A nanobody against pyridoxamine 5'-phosphate oxidase, round by round

The starting design was a 116-residue nanobody (VHH), modelled against a patch of strands, loops and one end of a helix on pyridoxamine 5'-phosphate oxidase from Carnobacteriaceae. All structures and effects on binding were computed predictions, not measurements.

Target sequence: MNLIETYNGILNENNYLALATSVEGEANVRVVNYYENPAVPGILYIRTKNDKQKVVEFTANPVVAFATIIKSKYEYIRVQNAVIERCMEPLSEEIKLAFTKREPNFSEKNEGTVFFAIHFQSVSVTINPTSPALTVKF

Starting design: EVQLVESGGGLVQAGGSLGLSCSASGLIVENNFPGWYRQAPGKQREFVARIYPSGSIDYADTVKGRFTISRDNAKNTVYLQMNSLKPEDTAVYYCSSISLSGRWYWGQGTLVTVSS

Here is the predicted structure of the unmutated complex.
């Protein structure tokens, strides 16, 4: 089994992750679309409106956790202790490619929209409910 | 072992300026998430500023426009330039960093007192 190929397969089959935040011991979570550039492993991108509560939470504590949401198989990725940062604008070509990969009509010119990169050094990969999770490091 | 060492704190009059620095060892400032927090007497520690690997910067609303965070990657050092200081900026200022594995590190703190 090639763990990197399994990891990439799960990412390609999924569009959503549950993104958890914590501020002063108070947890919160929401589902967001994620985007990735295969040439830049260990980073996922998201976008949101600047006036959303999650943006305030990212600034207060950029340490986040997430899990992918998968519809048809018991395969998912989970990351604990990822770090989220706001992307510089205008977006780099690498970041734009992550978005256009899934949205050919992507435009970064949306009033009030901000972009974030989620950094992680490793992921936990679950392949089925009876096997221990496996670690992929980048 | 990671160490963050602040310097530059002191007494300054309202409207004045003061520069803080934070020398890091055991982690590379350029590849991590260094920043500044502060704690006034009787208050919770609060976020002041953070600089990210990309060069993106966040400021607390209360300091935006008056404070500037920067880094010198060659010296592995982070700076906080504080201008137009107000008495409510009086606090112990802590250098912090978050590692790529999400672990927090803290300096010992340096006291900044702004007199009216």
């Amino acid at each position: 089994m090639n763990l990197i190929e399994t990891y990439n397969g799960i990412l390609n089959e999924n569009n959503y992750l549950a993104l958890a935040t914590s501020v002063e011991g108070e947890a919160n979570v929401r589902v967001v679309n994620y985007y990735e550039n295969p040439a830049v492993p260990g980073i996922l991108y998201i976008r949101t409106k600047n006036d959303k509560q999650k943006v305030v939470e990212f600034t207060a504590n950029p340490v986040v956790a997430f899990a992918t949401i998968i519809k048809s198989k018991y395969e998912y990725i989970r990351v604990q202790n990822a770090v989220i940062e706001r992307c510089m604008e205008p977006l780099s070509e690498e970041i734009k490619l992550a978005f256009t990969k899934r949205e050919p009509n992507f435009s970064e010119k949306n009033e009030g929209t901000v972009f974030f990169a989620i950094h992680f050094q490793s992921v936990s990969v679950t392949i089925n409910p009876t096997s221990p999770a496996l670690t992929v490091k980048f | 072992e990671v160490q963050l060492v602040e310097s530059g704190g002191g007494l300054v009059q309202a409207g004045g300026s003061l520069g803080l620095s934070c020398s890091a060892s055991g982690l590379i400032v350029e590849n991590n998430f260094p920043g500044w927090y502060r704690q006034a007497p009787g208050k919770q520690r609060e976020f002041v500023a953070r600089i990210y690997p990309s060069g993106s910067i966040d400021y607390a609303d209360t300091v935006k426009g008056r404070f500037t965070i920067s880094r010198d990657n060659a010296k592995n050092t982070v700076y906080l330039q504080m201008n137009s200081l107000k008495p409510e900026d009086t606090a112990v200022y802590y250098c912090s960093s978050i590692s790529l594995s999400g672990r927090w590190y803290w300096g010992q703190g340096t006291l900044v007192t702004v007199s009216s």

Residues are numbered sequentially along each chain, without an antibody numbering scheme. The binder's Phe33 in CDR1 and Ile98 and Trp104 in CDR3 covered a nonpolar patch formed by target Pro62, Val63 and Val83. Phe33 also reached target His119, binder Leu100 lay against target Gln121, and the binder's framework residue Phe47 rested on target Thr59.

CDR2 supplied the polar contacts. Its Arg50 and Ser56 hydrogen-bonded to the backbones of target Thr59 and Arg86, respectively, and its Asp58 formed a salt bridge with target Arg86. Binder Tyr52, Pro53 and Ser54 gathered around target Glu85. Each round applied one or more replacements to the best design so far, called the parent.

Round 1. The replacement p.Ile98Val shortened a CDR3 side chain that lay against target Pro62, Val63 and Val83. The variant outperformed the starting design in silico and became the parent. Valine kept those partners, while binder Tyr37 gained a hydrogen bond to the backbone of target Ala60. Binder Phe33 and Ser56 also gained packing, although Leu100 left target Gln121. The smaller side chain may have let the surfaces settle together.

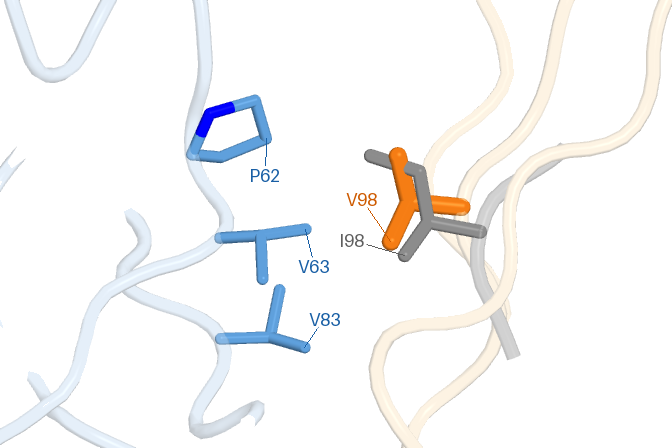
The p.Ile98Val site beside target Pro62, Val63 and Val83, with the old side chain gray, the new one orange and target residues blue. Here and below, any dashes link polar atoms that lie close in one sampled model; the description keeps to bonds found in a majority of the models.

Round 2. In CDR2, p.Asp58Thr changed the residue that touched target Thr59 and paired with target Arg86. It was predicted to weaken binding greatly, and the parent stayed. Threonine still met target Thr59, but the salt bridge disappeared, probably the main cost of a neutral side chain here.

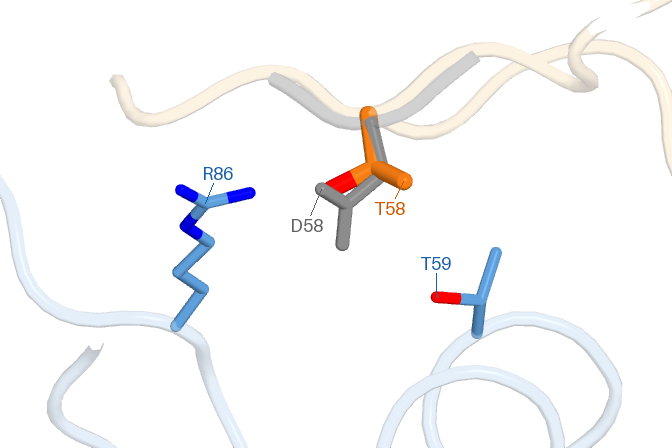
Close-up of p.Asp58Thr with target Thr59 and Arg86.

Round 3. With p.Ser99Asp, an acid entered a CDR3 position that only grazed target Val83. The replacement was expected to help and was carried forward. Aspartate remained just as peripheral, but binder Ser101 gained a hydrogen bond to target Gln121, suggesting an indirect effect on how the loop sat.

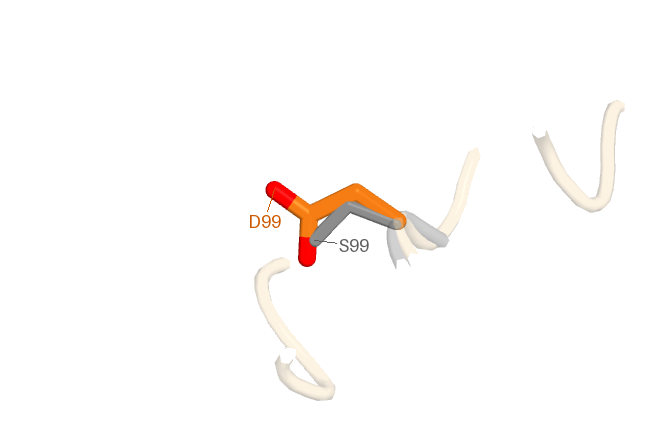
The p.Ser99Asp site, with no target residue near enough to draw.

Round 4. The replacement p.Ser54Asp altered a CDR2 serine that hydrogen-bonded to target Glu85 and the backbone of target Arg86. The variant underperformed badly in silico and was dropped. Aspartate exchanged those bonds for one to the backbone of target Met88 and sat close to target Glu85. In this parent, repulsion between the acids probably compounded the lost bonds.

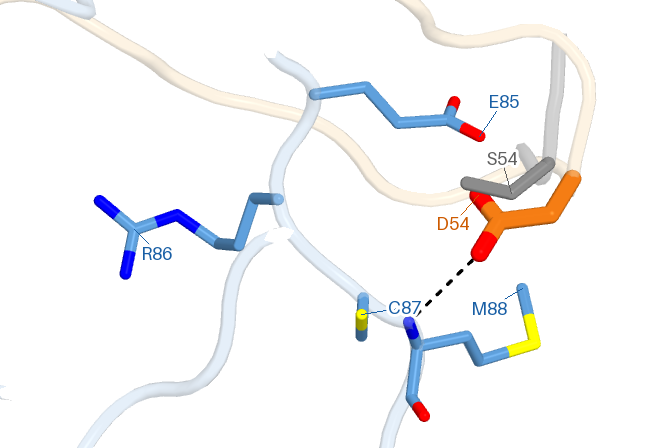
View of p.Ser54Asp with target Glu85, Arg86, Cys87 and Met88.

Round 5. Next came p.Leu100Pro, at a CDR3 residue that now lay against target His119 and Gln121. Predicted binding was essentially unchanged, so leucine stayed. Proline only brushed target Val83 and Gln121. That so much packing could go without a clear penalty suggested that it contributed little.

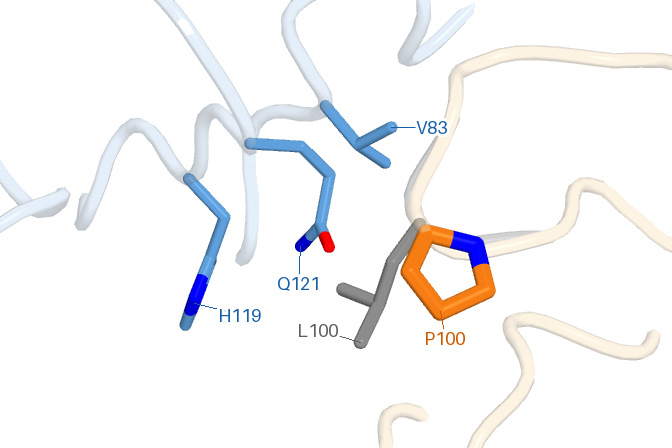
The p.Leu100Pro site with target Val83, His119 and Gln121.

Round 6. In CDR1, p.Phe33Leu removed an aromatic ring that rested on target Val83 and Glu85. This was expected to hurt, and the parent was retained. Leucine contacted target Pro62 and Val83, while binder Val98 traded target Val63 and Val83 for Pro62. With these neighbours, the rearranged packing may have covered the patch less well.

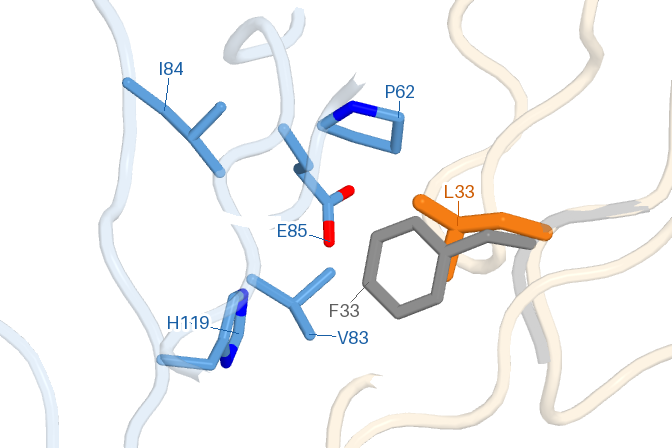
Close-up of p.Phe33Leu with target Pro62, Val83, Glu85 and His119.

Round 7. The replacement p.Asp58Asn put an amide in place of the acid that met target Thr59 and Arg86. Binding was predicted to weaken sharply, and the variant was set aside. Asparagine gained a hydrogen bond to target Thr59 but could not form the salt bridge. Because it nearly matches aspartate in shape, the result pointed to charge as the missing ingredient.

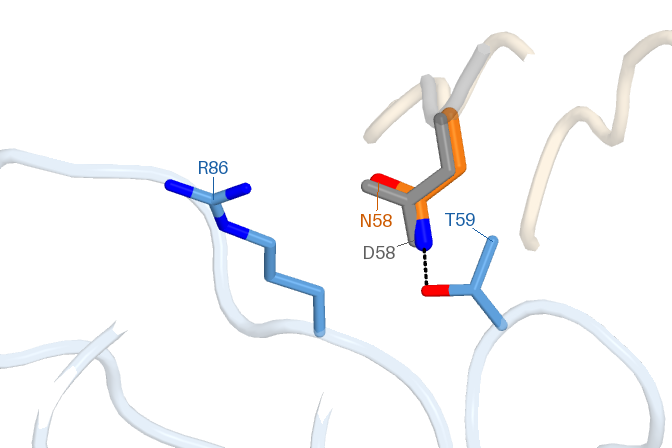
View of p.Asp58Asn with target Thr59 and Arg86.

Round 8. With p.Ser54Leu, a nonpolar side chain replaced the serine bonded to target Glu85 and Arg86. It underperformed the parent by a wide margin in silico and was discarded. Leucine lay against target Glu85 and kept the bond made through its own backbone, but the other hydrogen bonds vanished. Binder Tyr52 and Ser56 also lost packing with target Arg86, so the bulk probably disturbed this polar turn.

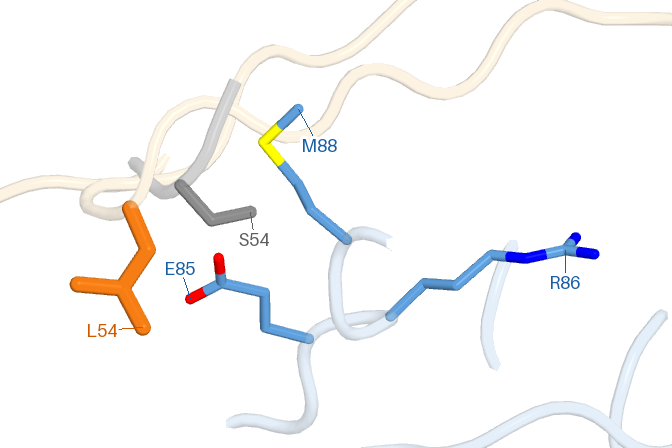
The p.Ser54Leu site with target Glu85, Arg86 and Met88.

Round 9. This round combined p.Phe33Leu/p.Pro53Arg/p.Ser54Asp/p.Ser56Ala. In the parent, Phe33 lay on target Val83 and Glu85, and Pro53 scarcely reached that glutamate. Binder Ser54 bonded to target Glu85, and both serines bonded to the backbone of target Arg86. The combination was predicted to strengthen binding and became the parent. Its Arg53 made a salt bridge and a backbone hydrogen bond to target Glu85, plus a hydrogen bond to target His119. Binder Asp54 and Ala56 settled against target Met88, and Leu33 spanned target Pro62, Val83 and Glu85. Two of these replacements had been expected to hurt on their own. The arginine plausibly took over the hold on the glutamate and offset the new acid, but no single replacement could be given the credit.

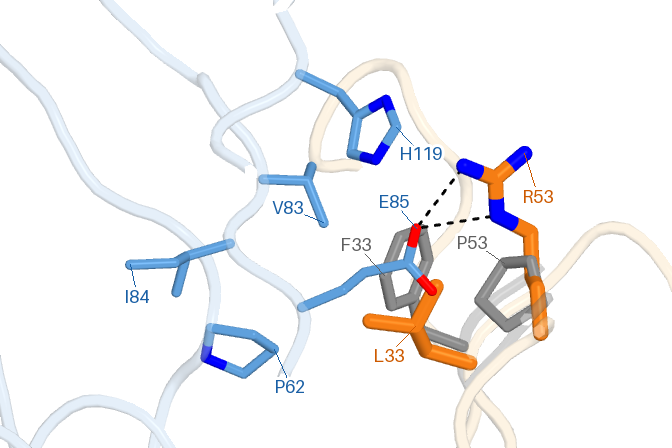
Close-up of p.Phe33Leu/p.Pro53Arg with target Pro62, Val83, Glu85 and His119.

Round 10. The set p.Tyr52Asn/p.Asp58Glu/p.Asp99Gln/p.Leu100Met spanned two loops. Binder Tyr52 had touched target Glu85 and Arg86, Asp58 had paired with that arginine, Asp99 had grazed target Val83, and Leu100 had met target Val83 and His119. The variant underperformed in silico and was not kept. Its Asn52 bonded to the backbone of target Arg86, and the new CDR3 residues kept the old contacts, but Glu58 made no salt bridge. The longer acid may have misplaced its charge, though its effect was not isolated.

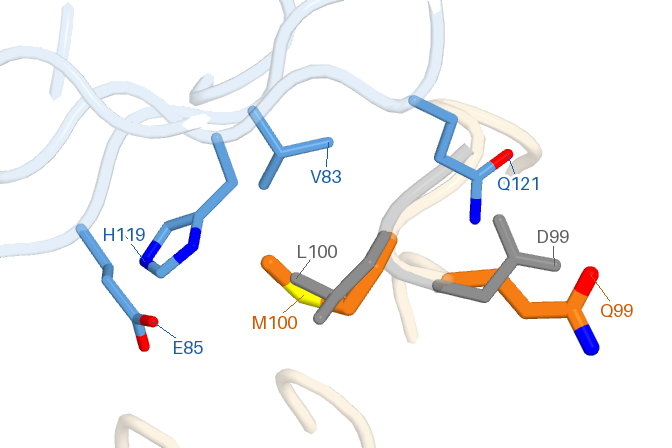
View of p.Asp99Gln/p.Leu100Met with target Val83, Glu85, His119 and Gln121.

Round 11. The replacement p.Tyr52Phe took the hydroxyl off a CDR2 ring lying against target Glu85 and Arg86. It was expected to hurt, so tyrosine remained. Phenylalanine kept both partners, leaving no local explanation. Farther away, binder Val98 lost target Val83 and binder Leu100 lost target His119, perhaps through a small shift in pose.

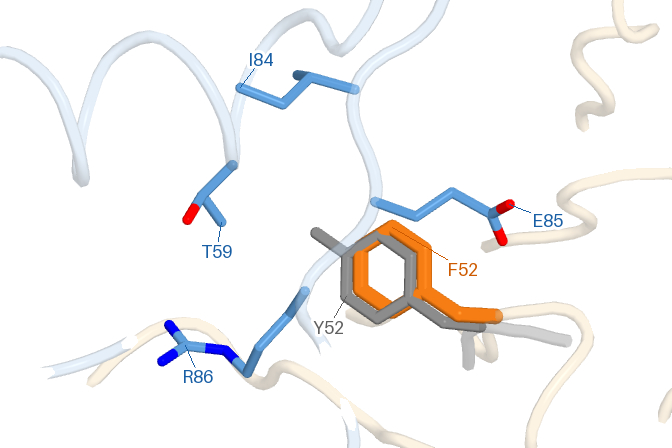
The p.Tyr52Phe site with target Thr59, Ile84, Glu85 and Arg86.

Round 12. In p.Arg50Ala, a methyl group replaced the CDR2 side chain that bonded to the backbone of target Thr59 and leaned on target Pro62. A large weakening of binding was predicted, and the parent stood. Alanine made no lasting contact with the target. Arginine's reach and hydrogen-bond donors probably suited the helix end, where backbone carbonyls are often exposed.

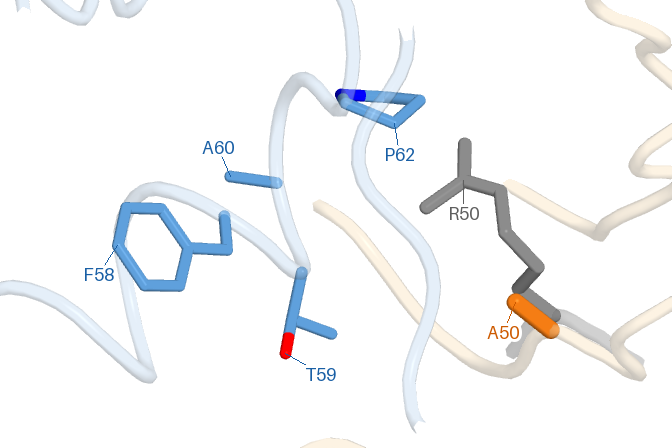
Close-up of p.Arg50Ala with target Phe58, Thr59, Ala60 and Pro62.

Round 13. The replacement p.Leu33Tyr put a polar aromatic where leucine touched target Pro62, Val83 and Glu85. The variant heavily underperformed in silico and was rejected. Tyrosine hydrogen-bonded to target Glu85, but binder Arg53 lost its backbone bond and packing there, and binder Asp54 came close to the same acid. The new bond apparently came at the expense of the surrounding network.

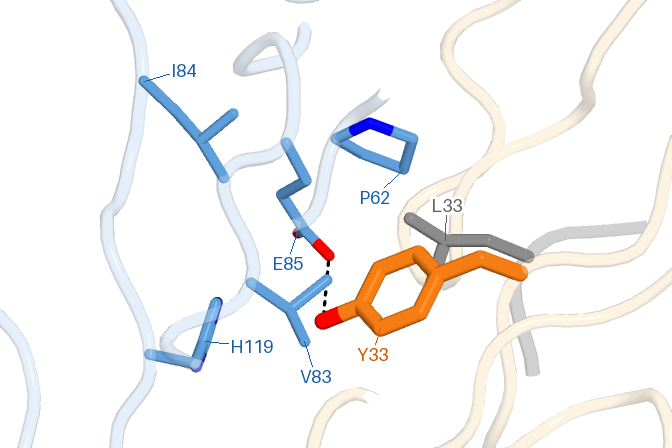
View of p.Leu33Tyr with target Pro62, Val83, Glu85 and His119.

Round 14. With p.Asp99Glu, the CDR3 acid that skimmed target Val83 grew by one carbon. The variant was about level with the parent in silico, and aspartate stayed. Glutamate hardly reached the target either, consistent with an edge position that had room for both acids.

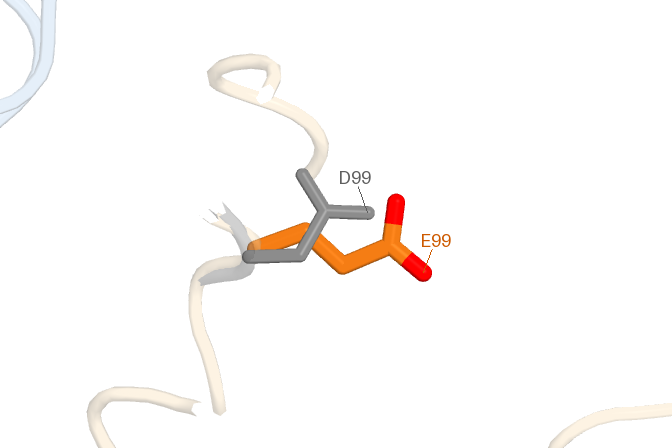
The p.Asp99Glu site, with no target residue close enough to show.

Round 15. The combination p.Arg50Leu/p.Ala56Ser/p.Val98Leu/p.Leu100Lys altered CDR2 and CDR3. Binder Arg50 had engaged target Thr59 and Pro62, Ala56 had met target Arg86 and Met88, and Val98 and Leu100 had together covered target Pro62, Val83 and His119. The set was expected to hurt severely and was abandoned. The variant could not be placed reliably on the target, so its contacts were unknown. Losing the arginine was a plausible contributor given round 12, but the other replacements may also have mattered.

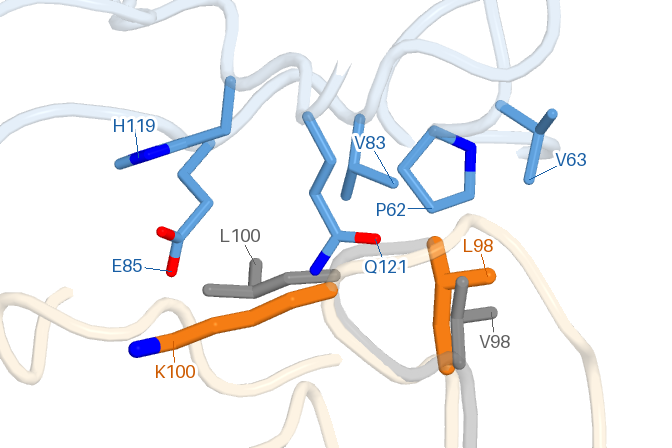
Close-up of p.Val98Leu/p.Leu100Lys, overlaid on the parent's pose, with target Pro62, Val63, Val83, Glu85, His119 and Gln121.

Round 16. The set p.Glu30Ser/p.Asn31Arg/p.Asp54Ser/p.Ala56Ser changed two CDR1 residues without stable target contacts, along with two CDR2 residues resting on target Met88. It was predicted to weaken binding and was not adopted. The new CDR1 residues still made no lasting contact, and the restored serines only brushed the target around Arg86 and Met88. Looser packing there was a possible cause, although the replacements were not separated.

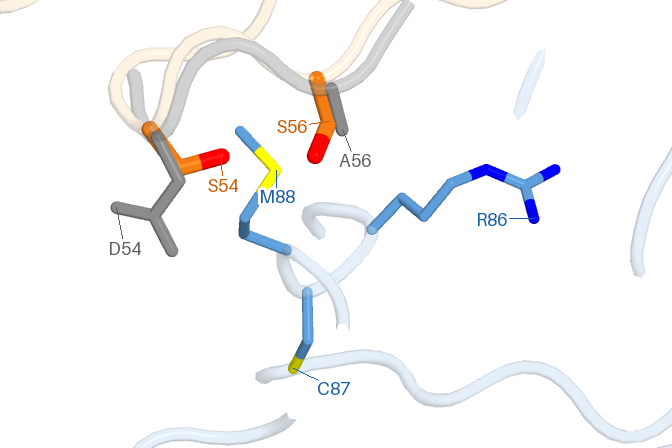
View of p.Asp54Ser/p.Ala56Ser with target Arg86, Cys87 and Met88.

Round 17. The replacement p.Arg53Asn changed the CDR2 residue linking target Glu85 and His119. This variant underperformed in silico, and arginine was kept. Asparagine preserved only the backbone hydrogen bond to target Glu85. It presumably lacked both the charge for the salt bridge and the length to reach the histidine.

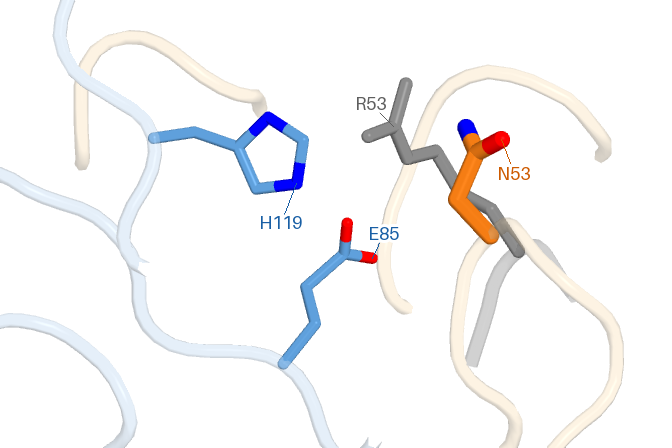
The p.Arg53Asn site with target Glu85 and His119.

The best design overall came from round 9 and carried p.Phe33Leu/p.Pro53Arg/p.Ser54Asp/p.Ser56Ala/p.Ile98Val/p.Ser99Asp. It far outperformed the starting design in silico, and its interface was predicted with confidence.

Final design: EVQLVESGGGLVQAGGSLGLSCSASGLIVENNLPGWYRQAPGKQREFVARIYRDGAIDYADTVKGRFTISRDNAKNTVYLQMNSLKPEDTAVYYCSSVDLSGRWYWGQGTLVTVSS

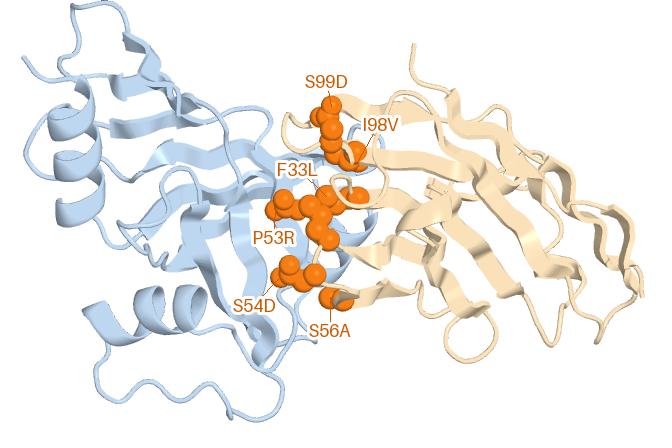
The whole final complex, with the target pale blue, the binder pale orange and side chains that differ from the start as orange spheres.

For this target, the predictions favored well-placed charged side chains in the binder's CDR2: Arg50 reaching the backbone of target Thr59, Arg53 engaging target Glu85 and His119, and Asp58 pairing with target Arg86. Tyrosine was preferred to phenylalanine at binder position 52. Over the target's Pro62, Val63 and Val83 patch, they favored nonpolar cover from a compact Val98 alongside Leu33 and Trp104. Binder Tyr37, Phe47 and Trp104 all made contacts but were never varied, while positions 99 and 100 tolerated some change, with an acid preferred to serine at 99.

The predictions argued against neutralizing binder Asp58, shortening either arginine, or placing tyrosine at 33 or leucine at 54. They supported Leu33 and Asp54 only in the company of Arg53 and Ala56, so the binder residues around target Glu85 were best treated as a group, with no uncompensated acid beside that glutamate.